The target is a phage tail assembly chaperone-like domain-containing protein from Pseudomonas.

Target sequence: MIVYSFNPESMEFVGIADAFESPLEPGVFLLPANSTEVAPPDFDSATQICTFNGTDWALTDRPLPEPDPVKTPEEIHAEKVSALLNGRVQLLYSSDWMIIRHQDELLAGATPTLTAAKLTAALDYRQALRDLPTADGFPECSMPVLVWPTSP

Starting minibinder sequence: SEEEREAVFELFVEKMEELKEEYLERARERGVRTPEEKRQALEEFQDAAILLLAEFRRKYGPFFDREAQDNLNEAFQEVLEEFEEAQ

Folding the sequences together gives this model.
């Protein structure tokens, strides 16, 4: 005998199952828990929810997902400013060691790791980072990049 | 602990190298050849790398002493240089 199962908490249709005939009472079937002999209507599970109320099935529309909030122009602007300023801090911090090492090498009388051309490129890069908040087009401008000069 | 700092550093380098290879492949697929195109590709990689660095500093920063922070900074800049040289 075919029976129709539902979730015990949501009452939502889960699927089809078989009931077993009672060995003690011919023609009497033992129903699984949370099942019914009442067939659900045809429904589109993608758009509808089918629930059992204890005697019959009911169809309701699935809730549509809520759309993502739309950012205001002011929020978009603030995010761009924050991204550039935070990136600037990260890049200045990550490049501090280049300058400190160069100064230490000079004080120790060692041969500098950076050539004069590479040192100039690093200094120009760090200056562009410092000047970023006043750059033309900020915050729509690009983050400065360090392009190392080729070694002769 | 020193073992934990070393493990985080190795993870950072691994993630930076993966990101570098991803962006080098994107640049190659676009046919990047000119100095200006290469500068733009480096800019795109740097933007992604900043986010990765910021995430690691946010998550693991309390575990780094000064030397570990210096090593992290050096590794970050070395991978940027490797990207530029590989183009």
């Amino acid at each position: 005998m075919i029976v129709y199962s539902f979730n015990p908490e949501s009452m939502e249709f889960v699927g089809i199952a078989d009931a077993f005939e009672s060995p003690l009472e011919p023609g009497v079937f033992l129903l699984p828990a949370n099942s019914t002999e009442v067939a659900p209507p045809d429904f589109d599970s993608a758009t509808q929810i089918c629930t059992f109320n204890g005697t019959d099935w009911a169809l309701t529309d699935r809730p549509l997902p809520e759309p993502d909030p739309v950012k205001t122009p002011e929020e978009i602007h603030a995010e761009k400013v924050s991204a550039l300023l935070n990136g600037r801090v990260q890049l200045l911090y990550s490049s501090d060691w280049m300058i400190i090492r160069h100064q230490d090498e000079l004080l120790a009388g060692a041969t500098p790791t950076l050539t004069a051309a590479k040192l100039t490129a690093a200094l120009d890069y760090r200056q562009a980072l410092r000047d970023l908040p006043t750059a033309d087009g900020f915050p729509e401008c690009s983050m400065p990049v360090l392009v190392w000069p080729t070694s002769p | 602990s020193e073992e934990e700092r070393e493990a985080v550093f190795e993870l950072f380098v691994e993630k930076m190298e993966e990101l570098k290879e991803e962006y080098l492949e994107r640049a190659r697929e676009r046919g990047v050849r000119t100095p200006e195109e290469k500068r733009q590709a480096l800019e795109e990689f740097q933007d992604a790398a900043i986010l990765l660095l910021a995430e690691f500093r946010r998550k693991y920063g309390p575990f780094f002493d000064r030397e570990a922070q210096d090593n992290l900074n050096e590794a970050f800049q070395e991978v940027l240089e490797e990207f530029e040289e590989a183009q």

Nothing here is measured: all structures and effects on binding are computed.

What happens on changing the binder's Leu42 to Asn, in helix 2?

Prediction: The variant is expected to be a far weaker binder. Leu42 rests against target Val145, whereas the Asn variant cannot be placed reliably. A polar amide probably makes a poor partner for valine. The starting design remains the baseline.

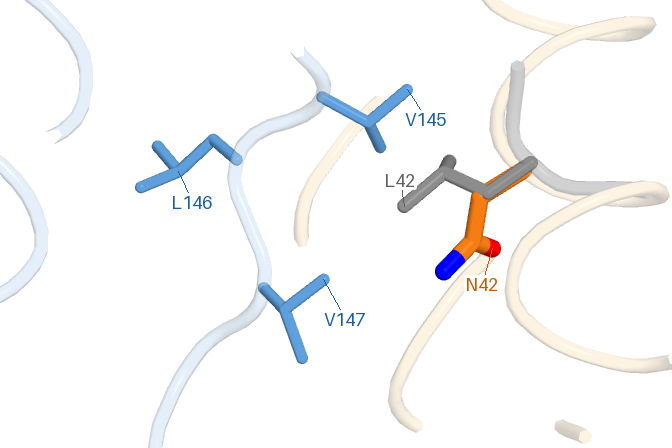
Binder Leu42 to Asn near target Val145, Leu146 and Val147, with the old side chain gray, the new orange and target residues blue. In every panel, a dashed line is a polar contact in that particular model; only those that persist from model to model count as bonds in the text.

How does the binder fare on changing nearby Arg39 to Ile?

Prediction: Predicted affinity is essentially unchanged, so the baseline stays. Arg39 lies against target Val145, while Ile only grazes Val145 and Val147, and binder Gln46 loses its hydrogen bond to target Tyr125. The positive charge appears dispensable.

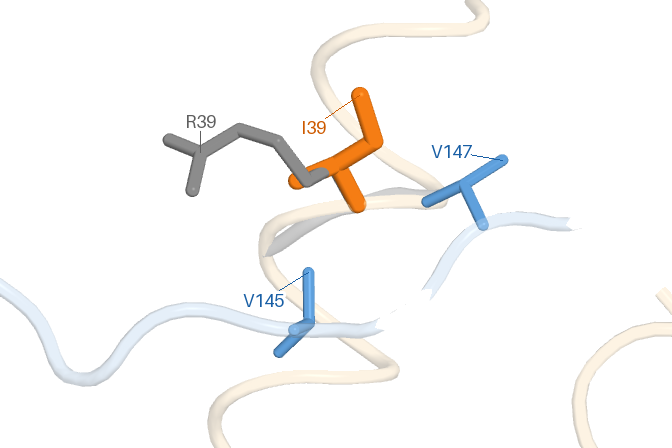
Binder Arg39 to Ile, overlaid beside target Val145 and Val147.

What about changing binder Ile50 to Leu, further along helix 2?

Prediction: Predicted affinity increases, and this becomes the baseline. Ile50 touches target Gly87, Gln90 and Leu91; Leu keeps Gly87 and Leu91. Binder Asn73 gains contact with target Tyr93, while binder Glu74 loses its salt bridge to target Arg101. Leucine's branching may suit the helix better, but the contacts do not clearly explain the gain.

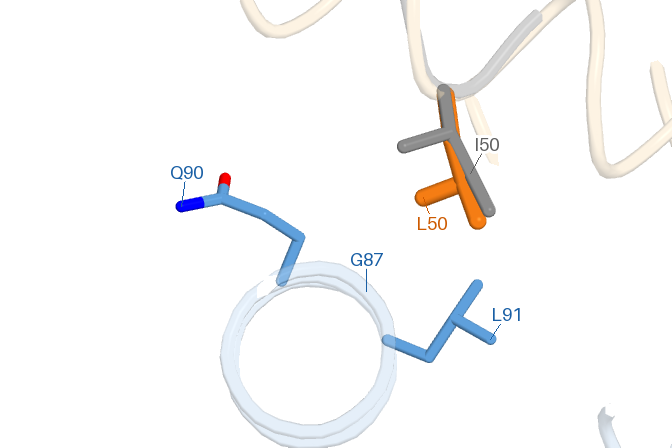
Binder Ile50 to Leu, overlaid beside target Gly87, Gln90 and Leu91.

What follows from changing binder Glu3 to Asp and Asn73 to Tyr?

Prediction: This variant is far inferior by the score. In the baseline, Glu3 on helix 1 touches target Leu24, and Asn73 on helix 3 sits against target Tyr93 and Ser94, hydrogen bonding to the former's backbone. The variant yields no dependable complex, and either edit could be responsible.

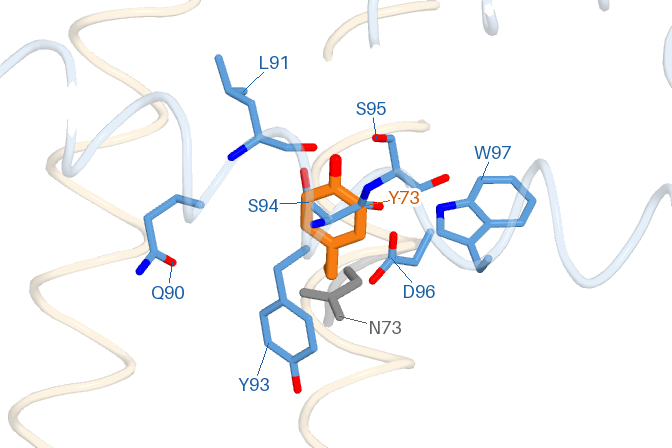
Binder Asn73 to Tyr, superimposed near target Tyr93, Ser94 and Trp97.

And if the binder's edits are Lys59 to Gln and Asn73 to Pro?

Prediction: Predicted affinity is much lower. Lys59, on helix 2, meets target Pro32 in the baseline, but the variant's contacts are uncertain. Proline lacks asparagine's hydrogen-bonding amide and may distort helix 3, though its effect is not isolated.

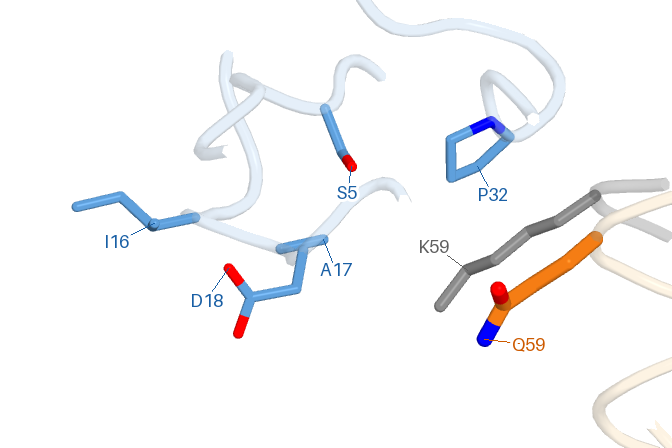
Binder Lys59 to Gln near target Ile16, Asp18 and Pro32.

What does changing binder Phe76 to Met do in helix 3?

Prediction: Predicted affinity decreases sharply. Phe76 presses against target Leu91 and Ser94; with Met, no trustworthy arrangement emerges. Since both side chains are hydrophobic, the ring's size and rigidity probably matter.

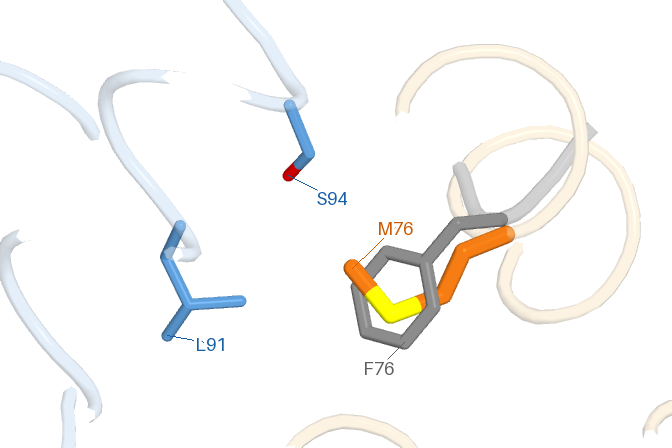
Binder Phe76 to Met, superimposed near target Leu91 and Ser94.

How does the binder respond to Ala7 to Pro, Leu53 to Ser, Arg66 to Lys and Glu74 to Asp together?

Prediction: A much weaker binder is expected, with no settled placement. Beforehand, Ala7 touches target Pro23, Leu53 skims target Gln90, Glu74 leans on target Trp97, and Arg66 has no lasting partner. Proline within helix 1 is one suspect among several.

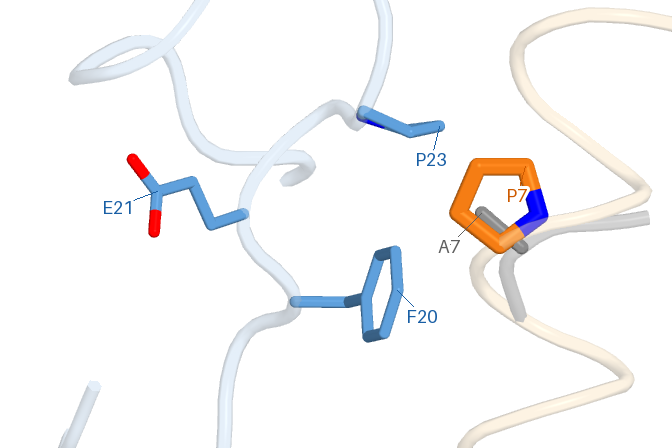
Binder Ala7 to Pro, superimposed near target Phe20, Glu21 and Pro23.

What comes of changing binder Arg57 to Leu and Asn73 to Phe?

Prediction: By the score, the pair is greatly inferior. Arg57, on helix 2, hydrogen bonds to target Gln90 and lies along target Tyr93. Neither new side chain can form hydrogen bonds, which may explain why no convincing complex appears.

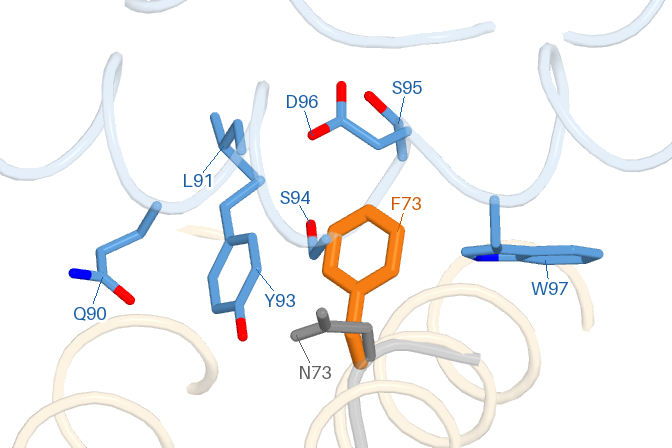
Binder Asn73 to Phe, superimposed near target Gln90, Tyr93 and Ser94.

What is the effect of changing binder Glu4 to Phe and Leu53 to Lys?

Prediction: Predicted affinity is far lower, and the binding geometry is unresolved. Replacing Glu4 removes a like charge near target Glu25, which might seem helpful. Any benefit could be outweighed by an exposed ring, or by a charge where Leu53 brushes target Gln90.

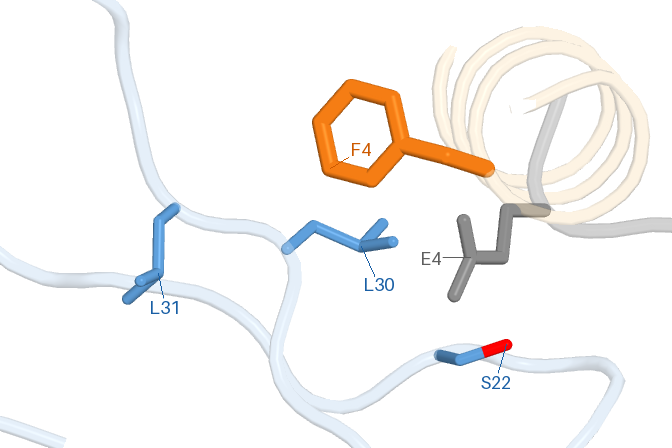
Binder Glu4 to Phe near target Ser22, Leu30 and Leu31.

What if the binder takes Glu43 to Lys and Gln77 to Asn?

Prediction: Predicted affinity decreases steeply. Glu43 touches target Val145, while Gln77 hydrogen bonds to target Ser94 and also meets Ser95, Trp97 and Met98. The new contacts cannot be assigned; the charge reversal, asparagine's shorter reach or both may be at fault.

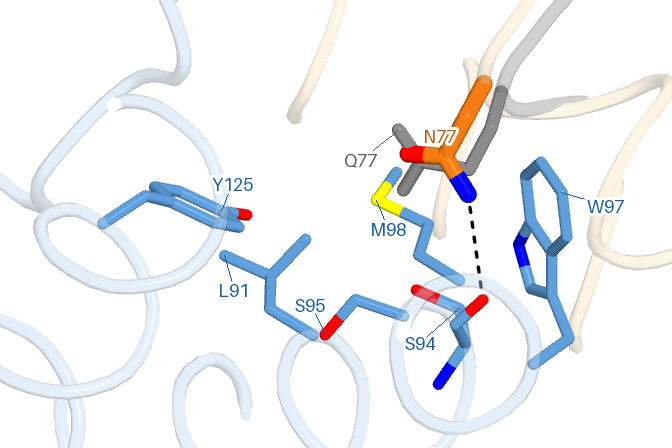
Binder Gln77 to Asn near target Ser94, Ser95, Trp97 and Met98.

Where do Glu43 to Gln, Glu74 to Asp, Phe76 to Asp and Glu84 to Pro leave the binder?

Prediction: It is expected to bind far more weakly, and finds no reliable fit. Asp76 would put a charge beside hydrophobic target Leu91. Proline replaces a glutamate that touches target Val147 and Trp148 and hydrogen bonds to the latter's backbone. Both are plausible costs, neither isolated.

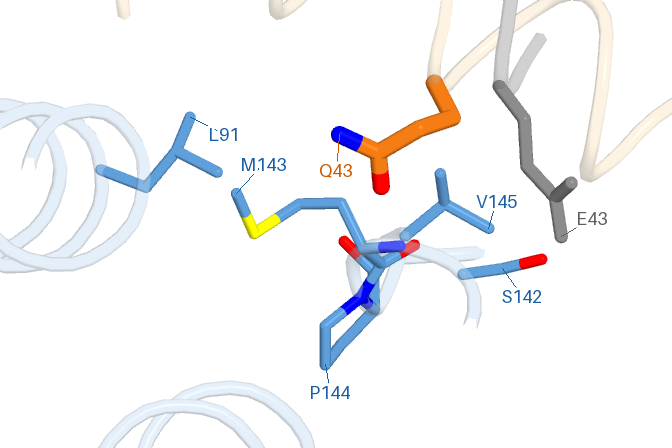
Binder Glu43 to Gln, superimposed near target Ser142, Met143 and Val145.

What results from changing binder Asp70 to Asn and Gln77 to Tyr, both in helix 3?

Prediction: Predicted affinity is higher, and both edits enter the baseline. Tyr77 gives up glutamine's hydrogen bond to target Ser94 and contact with Trp97, but lies against target Ser94, Ser95, Met98 and Tyr125, hydrogen bonding to Tyr125 and the Leu91 backbone. Binder Gln46 loses its own bond to that tyrosine. Position 70 has no persistent contact either way, so the ring and its hydroxyl are the likelier, though unproven, cause.

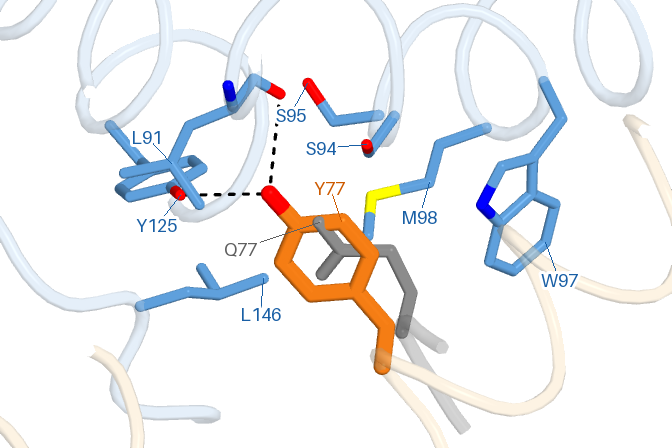
Binder Gln77 to Tyr near target Leu91, Ser94, Met98 and Tyr125.

How about changing binder Glu3 to Arg and Glu43 to Val?

Prediction: The variant is superior by the score and becomes the baseline. Arg3 keeps the contact with target Leu24. Val43 still touches target Ser142 and Val145 but drops glutamate's hydrogen bond to the Met143 backbone, while binder Tyr60 gains contact with target Pro32. Pairing valine with valine may help, although either edit could contribute.

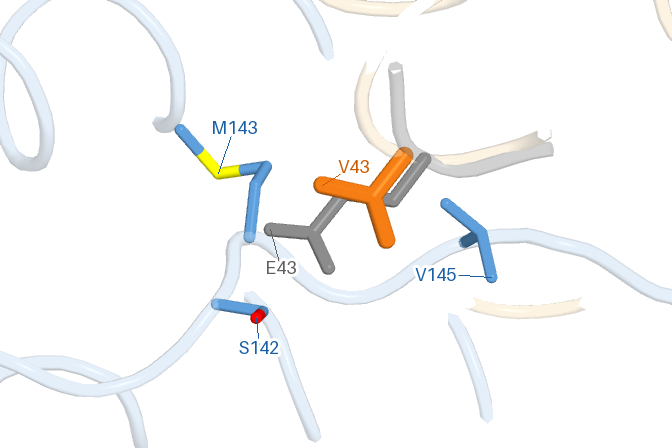
Binder Glu43 to Val near target Ser142, Met143 and Val145.

What do Val32 to Pro, Leu53 to Phe, Ala68 to Phe and Glu84 to Tyr do to the binder?

Prediction: It is expected to be a stronger binder, and all four edits carry forward. Positions 32, in a loop, and 68, in helix 3, have no regular target partner before or after. Phe53 grazes target Ser94 and Tyr84 meets target Val147, as their predecessors do. Contacts with target Phe20, Leu24 and Pro32 disappear. These contacts leave the gain unexplained, though proline might stiffen the loop.

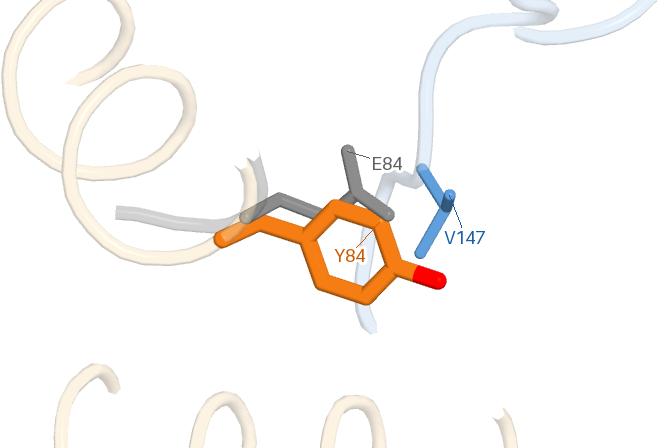
Binder Glu84 to Tyr beside target Val147.

What happens on changing binder Asn73 to Trp and Tyr77 to Leu?

Prediction: Predicted affinity is lower, so the baseline stands. Trp73 keeps a hydrogen bond to target Ser94 but lies against Gln90 and Leu91 instead of Ser94 and Trp97. Leu77 only brushes target Leu91 and Ser94, without tyrosine's hydrogen bonds. The binder shifts, and its Gln46 and Leu50 leave target Leu91, perhaps because one position gains bulk while the other loses an anchor.

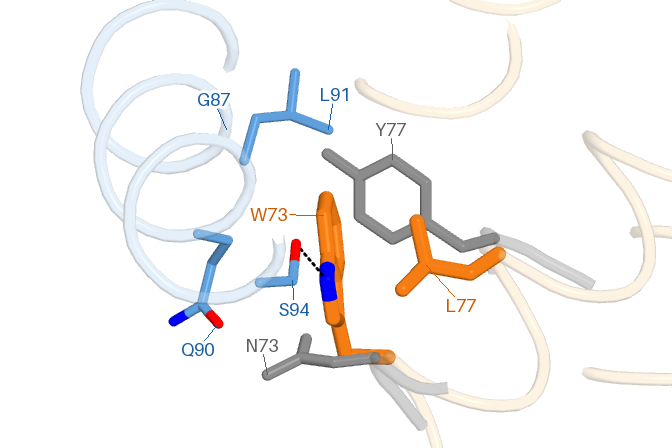
Binder Asn73 to Trp and Tyr77 to Leu, overlaid near target Gly87, Gln90, Leu91 and Ser94.

How does the binder fare with Leu42 to Asp and Glu74 to Trp?

Prediction: Predicted affinity decreases greatly, and neither edit is kept. Asp42 still touches target Val145, now setting a charge against a hydrophobic side chain. Trp74 retains contact with target Trp97 but forfeits the salt bridge to Arg101, which this baseline has regained. Binder Arg39 and Tyr84 also lose target Val145 and Val147, respectively. The earlier Asn variant points toward position 42, but both edits may cost.

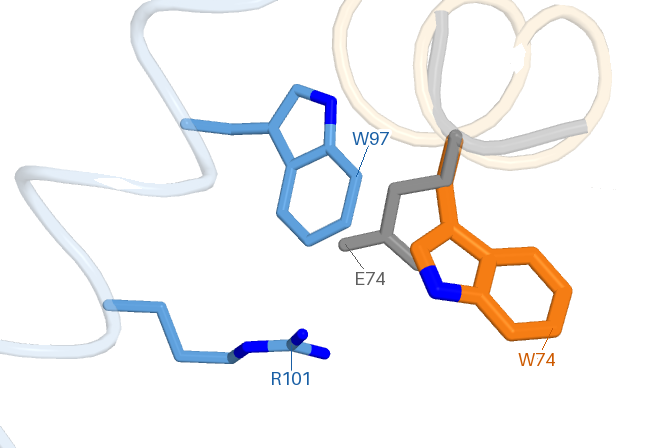
Binder Glu74 to Trp, overlaid beside target Trp97 and Arg101.

The best design, far superior to the start by the score, carries Glu3 to Arg, Val32 to Pro, Glu43 to Val, Ile50 to Leu, Leu53 to Phe, Ala68 to Phe, Asp70 to Asn, Gln77 to Tyr and Glu84 to Tyr. Its interface is confidently modelled.

Final sequence: SEREREAVFELFVEKMEELKEEYLERARERGPRTPEEKRQALVEFQDAALLLFAEFRRKYGPFFDREFQNNLNEAFYEVLEEFYEAQ

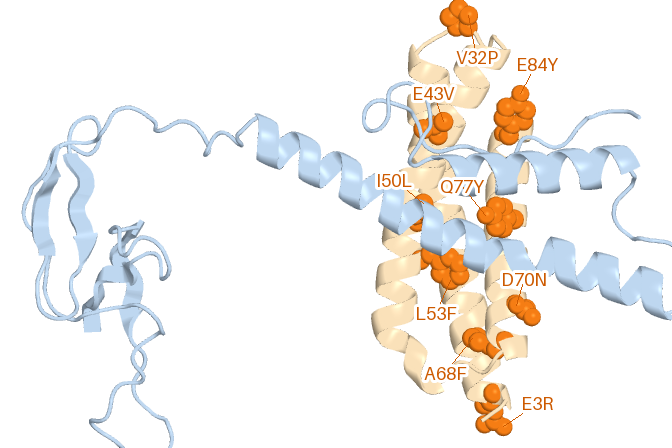
The whole final complex, with the target pale blue, the binder pale orange and side chains that differ from the start as orange spheres.

The predictions favor a binder whose helices 2 and 3 cover the target's helical face around Leu91 and Ser94 and its loop around Val145. On helix 2, they favor hydrophobic Leu42 and Val43 against target Val145, and Leu50 against target Gly87 and Leu91. Polar binder residues Gln46 and Arg57 add hydrogen bonds to the target's Pro144 backbone and Ser94, respectively.

On helix 3, they favor a small amide, Asn73, at target Ser94; an acid, Glu74, near target Arg101; and an aromatic ring, Phe76, on target Leu91. Binder Tyr77 combines broad contact with hydrogen bonding, while binder Glu81 and Tyr84 reach target Trp148 and Val147.

The predictions argue most directly against a polar residue at binder position 42 and Met at 76. Combined edits also caution against proline within helices, large rings at 73, smaller side chains at 77 and polar ones at 53.